Side-chain swaps in a minibinder against a single-stranded DNA-binding protein

The starting design was a 77-residue minibinder with four helices and a short strand. That strand, around binder F38 to F40, ran alongside target V98 to I102, held by backbone hydrogen bonds. Binder L41 nestled among target H58, C59, M62, L63 and V98. Helix 1 lay near the target's C-terminal end, while helices 3 and 4 covered target L9, H11, F70, R72 and L97. The target came from Bdellovibrionales bacterium GWA2_49_15.

Target sequence: MQSKVNHILVHGHLGQNPDLRYTKKQEPVCVFSVAENIASEDGPVWHKIVVWGRQAEHCSVMLKKGSPVFVRGQKVIRSYVDKEGQQKGVEEIQAQLVGISIAS

Starting design: MTWEDVLERIYEKMERIIRERGYGGREDELIKAIKKEFRFLGEDDDPEVQREMLKLTEEEKEEIAKAQVEEILKRNQ

All structures and binding outcomes here were computed, and none was measured. Each mutant was made from, and compared with, the best design so far, called the working design. Swaps always refer to binder residues.

1. R39D had a strongly negative predicted effect. Binder R39 had shared a backbone hydrogen bond with target I100 and rested against I102, but the mutant had no reliable pose. Aspartate is short, negatively charged and poorly suited to strands, so it may have weakened the pairing.

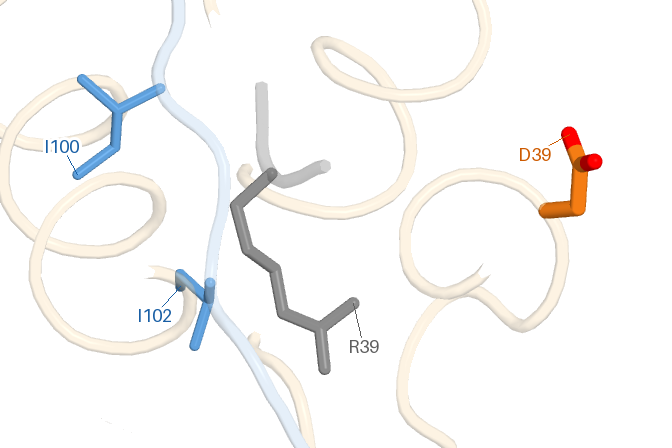
R39D overlaid on the earlier pose near target I100 and I102, with the old side chain gray, the new one orange and target residues blue. Dashes in these pictures mark polar contacts in a single prediction; the text counts only contacts that most of the models share.

2. For K13R, D45Y and V49I together, the predicted effect was negative. Binder R13 lost the lysine's contacts with target A103 and S104. Y45 leaned on target H58 but gave up the aspartate's hydrogen bonds to H58 and R54, while I49 added contact with target L97. The extra packing may not have repaid the lost polar contacts.

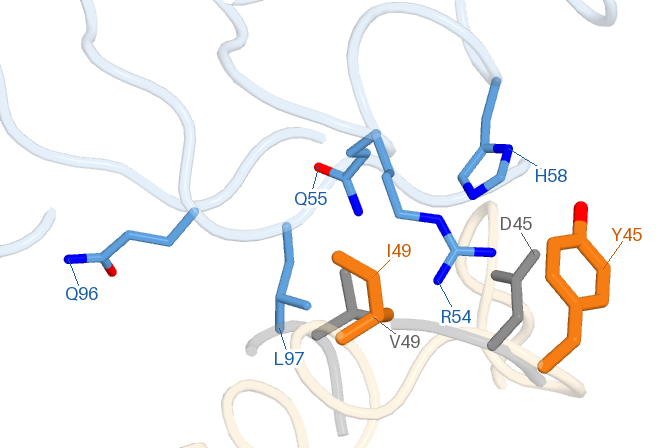
D45Y and V49I with target R54, Q55, H58 and L97.

3. Pairing F40L with I64W was strongly negative in the prediction. Binder F40 had lain against target F70 and L97, and I64 against L9 and F70. No dependable pose remained. Shrinking one hydrophobic side chain while enlarging another could have spoiled their fit around target F70.

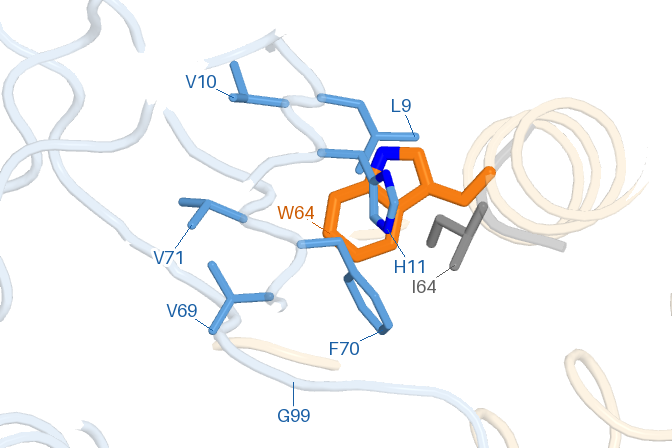
I64W overlaid on the earlier pose near target L9, H11 and F70.

4. R9V was predicted to be neutral and was not kept. Neither arginine nor valine at this helix 1 position touched the target steadily, which probably explains the tolerance.

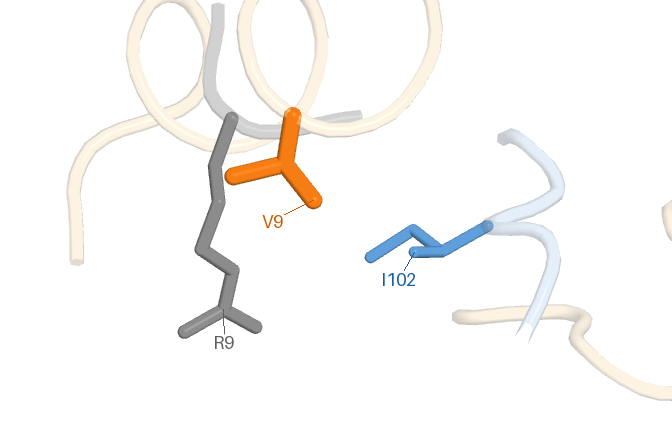
R9V with target I102.

5. With E37D, the predicted effect was again neutral, so the starting design stayed. Binder E37 had hydrogen-bonded to target I102 and S104 and touched A103. The shorter aspartate made no steady contact, suggesting that this edge of the interface contributed little in the starting pose.

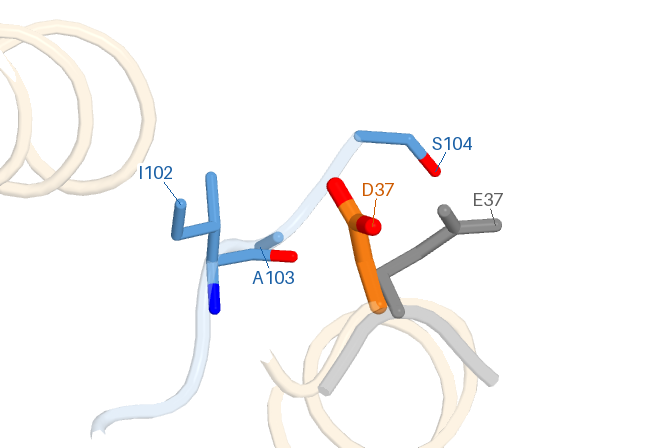
E37D with target I102, A103 and S104.

6. K13W, E52F and E63I had a large negative predicted effect. Binder K13 had hydrogen-bonded to target S104, E52 had formed a salt bridge with R72, and E63 had touched L9. The mutant could not be placed with confidence. Hydrophobic replacements cannot make those polar bonds, though no swap could be singled out.

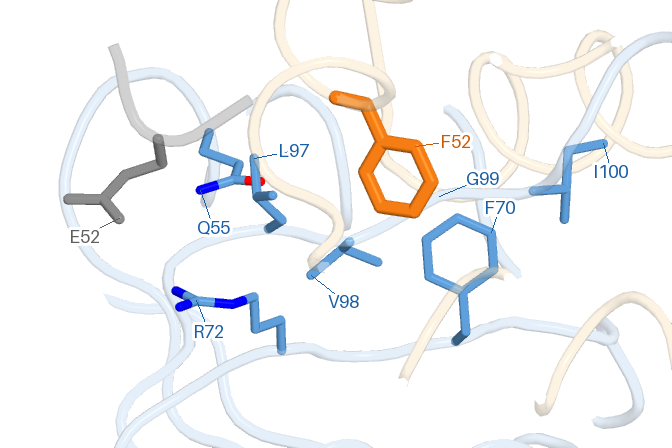
E52F overlaid on the earlier pose near target F70, R72 and L97.

7. The predicted effect of V6I with I64V was negligible, and neither was kept. Binder I6 reached target I100 as well as I102, and V64 retained the contacts with target L9 and F70. These small hydrophobic changes apparently preserved the fit.

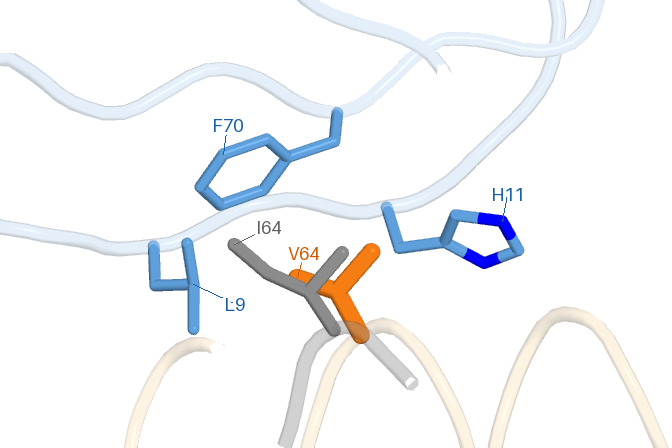
I64V with target L9, H11 and F70.

8. V49T with K66E had a strongly positive predicted effect, and this mutant became the working design. Binder V49 had rested on target Q55, whereas T49 only grazed Q55 and L97. Position 66 made no steady contact before or after. The pose shifted: binder W3 lost contacts, while strand residues F38 to F40 gained packing on target G99 and I100. Closer seating of the strand may explain the gain, but neither swap was tested alone.

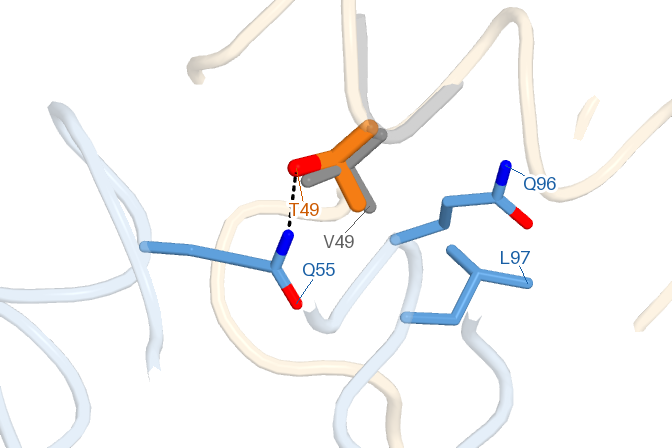
V49T with target Q55, Q96 and L97.

9. Q68M was strongly negative in the prediction. In the new working design, binder Q68 on helix 4 hydrogen-bonded to target S101, and with methionine no reliable pose emerged. Methionine is similar in size but lacks the amide, which points to a need for that polar group.

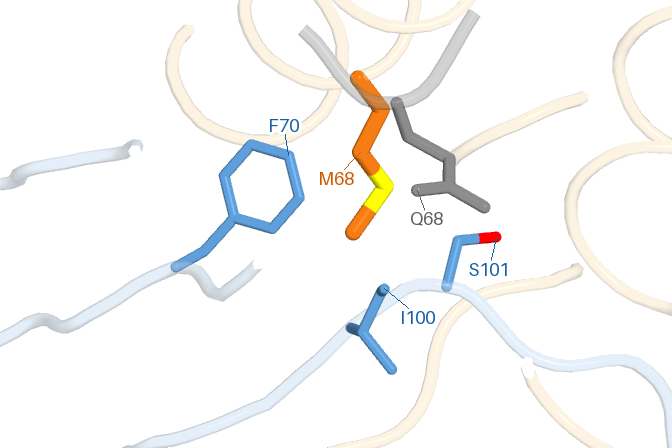
Q68M with target F70, I100 and S101.

10. Combining L41I, I64R and R75Y gave a large negative predicted effect. Binder I41 kept the leucine's contacts and added target Q55. R64 still touched target F70 but lost L9, and Y75 only brushed A103, where the arginine had rested. The pose also moved. Placing a charge in the hydrophobic patch at position 64 was one plausible cause.

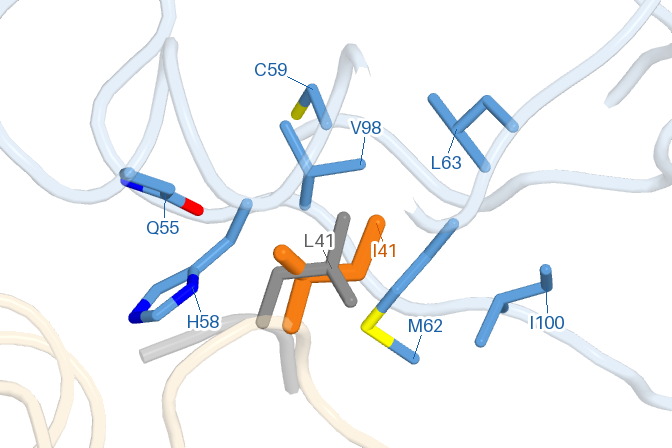
L41I with target Q55, H58, C59, M62, L63 and V98.

11. For T49V, E63R and Q68F, the prediction was strongly negative. Binder T49 had lightly touched target Q55 and L97, E63 had met L9, and Q68 had bonded to S101. The mutant lacked a trustworthy pose. Phenylalanine cannot supply that hydrogen bond, although the other swaps may also have mattered.

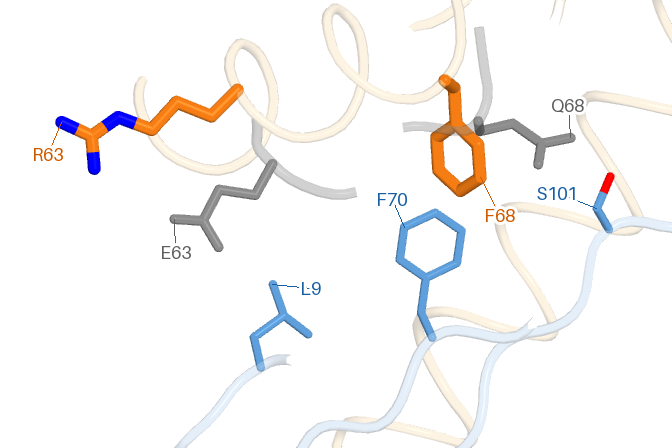
Q68F and E63R overlaid on the earlier pose near target L9, F70 and S101.

12. Q68Y alone had a strongly negative predicted effect. Binder Q68 had bonded to target S101, but the tyrosine mutant could not be placed reliably. Its hydroxyl sits at the end of a rigid ring and probably could not stand in for the amide.

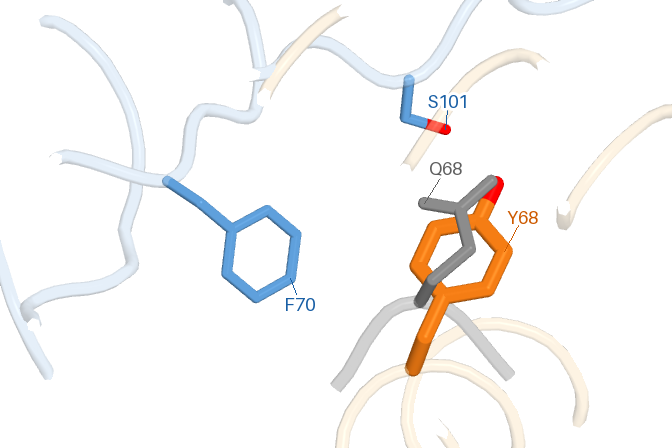
Q68Y overlaid on the earlier pose near target F70 and S101.

13. E37Q, F40Y and Q68Y together were also strongly negative in the prediction. Binder Q37 lost the backbone bond to target I102, and Y40 kept L97 but lost G99. Y68 traded target S101 for contact with F70 and a hydrogen bond to the I100 backbone. The pose shifted, and binder L41 lost target H58 and C59, so tyrosine's new contacts seemed a poor exchange.

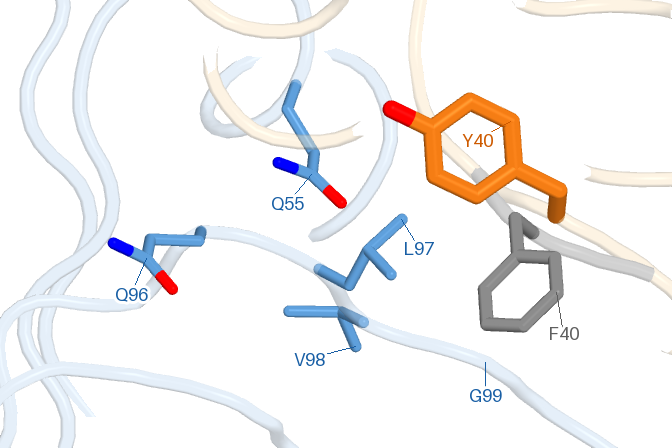
F40Y with target L97, V98 and G99.

14. The predicted effect of E63K was positive, and it joined the working design. Binder K63 lay against target L9 as the glutamate had, while binder E37 gained hydrogen bonds to target S104. Lysine's longer hydrocarbon stem may suit a leucine neighbour, or its charge may have helped indirectly. The local contacts did not settle this.

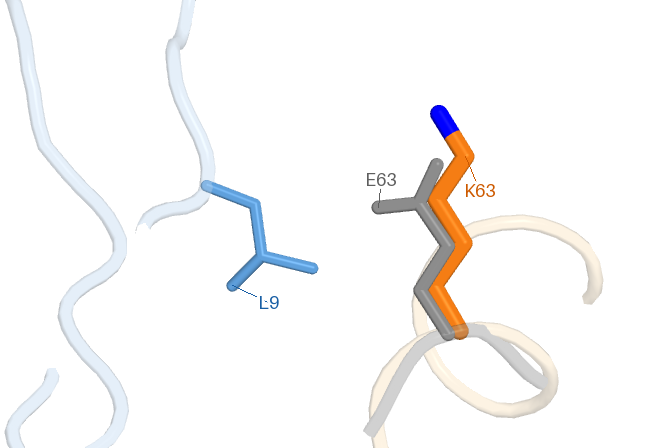
E63K with target L9.

15. T49G, M53F and Q68F produced a large negative predicted effect. Binder T49 by now hydrogen-bonded to target Q55, a bond lost with glycine, which also tends to destabilize helices. F53 kept contact with target L97. F68 touched target S101 without bonding to it, again suggesting that packing could not replace the amide.

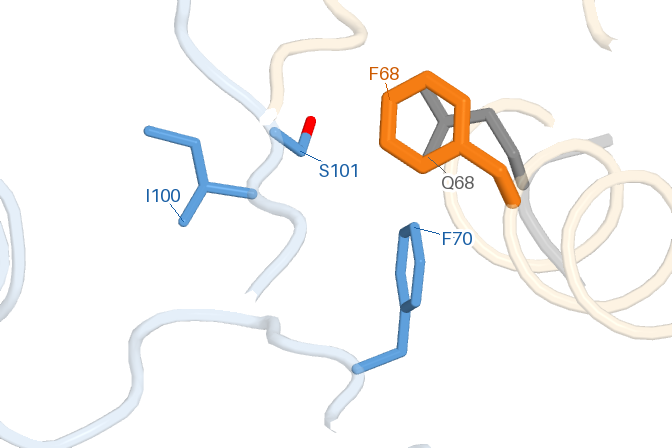
Q68F with target F70, I100 and S101.

16. With E37R, E52N and M53F, the predicted effect was negative. Binder R37 kept the backbone bond to target I102 but lost S104. N52 added a hydrogen bond to the target Q96 backbone, and F53 stayed on L97. Binder T49 also lost target Q55, so the losses may have outweighed the new bond.

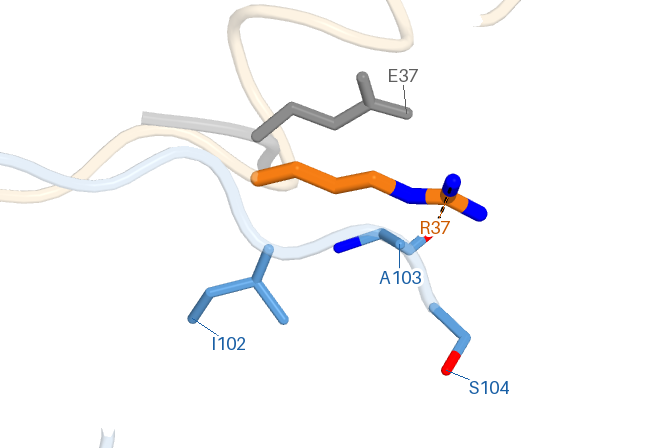
E37R with target I102, A103 and S104.

17. D45F, E71Y and R75P were strongly negative in the prediction. Binder F45 gave up a salt bridge to target R54 and a hydrogen bond to H58. Y71 lost the glutamate's bonds to target H11 and H13, and P75 lost S101 and A103. Stripping these polar contacts probably hurt, and proline may also have distorted helix 4.

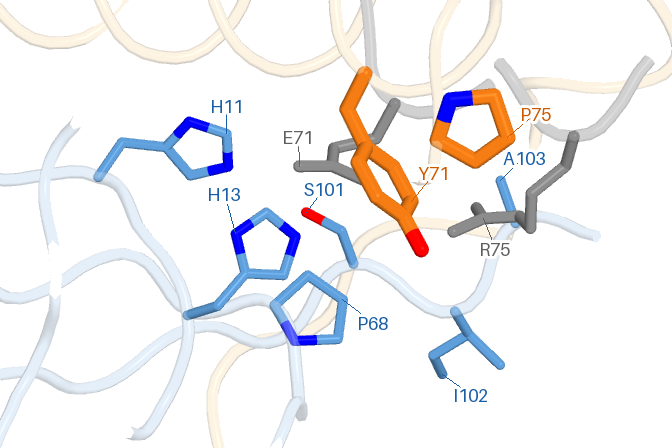
E71Y and R75P with target H11, H13, P68, S101 and A103.

18. L7V, I34A and N76Y had a positive predicted effect and were kept. None of these positions touched the target steadily before or after. Elsewhere, binder K36 reached target S104 and R75 bonded to the S101 backbone, while D45 lost its salt bridge to R54. Any benefit was presumably indirect, and the contacts did not explain it.

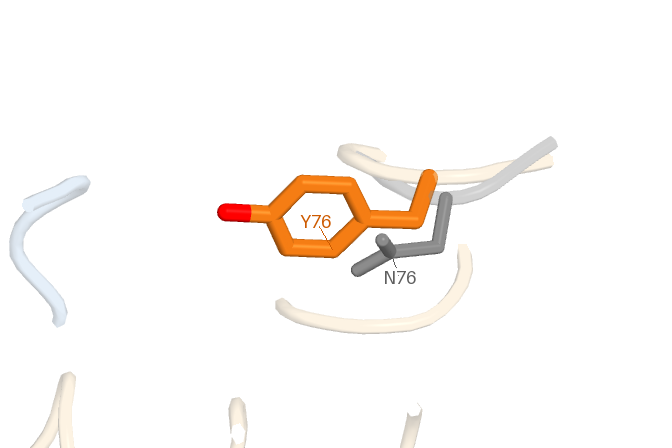
N76Y, with no target residue close enough to be drawn.

That mutant was the best overall, with a confidently modelled interface and a strongly positive predicted effect relative to the start. It carried L7V, I34A, V49T, E63K, K66E and N76Y.

Final design: MTWEDVVERIYEKMERIIRERGYGGREDELIKAAKKEFRFLGEDDDPETQREMLKLTEEEKEKIAEAQVEEILKRYQ

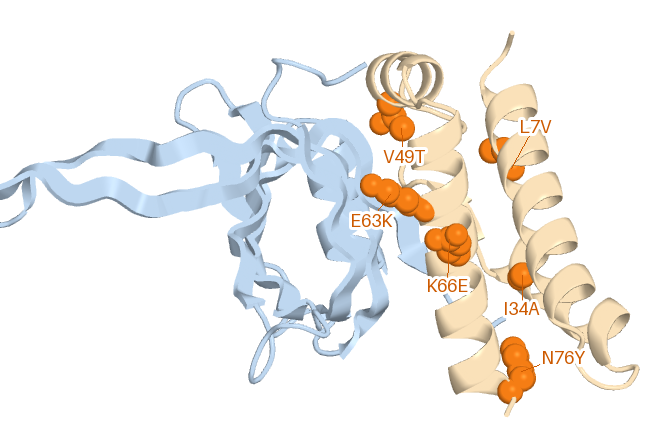
The final complex, with the target pale blue, the binder pale orange and side chains that differ from the start as orange spheres.

The predictions favored a binder whose residues 37 to 41 paired with target V98 to I102, with arginine rather than aspartate at 39. Hydrophobic side chains carried the core: binder L41 beside target M62 and V98, F40 and M53 on L97, and a modest aliphatic residue at 64 on L9. Around that core, the favored designs kept polar partners: binder Q68 and R75 for target S101, E71 for H11 and H13, T49 for Q55, D45 for H58 and E60 for R72. Lysine was preferred to glutamate at 63.

The clearest things to avoid were aspartate at 39 and methionine or tyrosine at 68, each tested alone. Mutants with a bulky or charged residue at 64, or with aromatic rings replacing the polar partners, also fared poorly in the predictions, though those swaps were mostly judged in combination.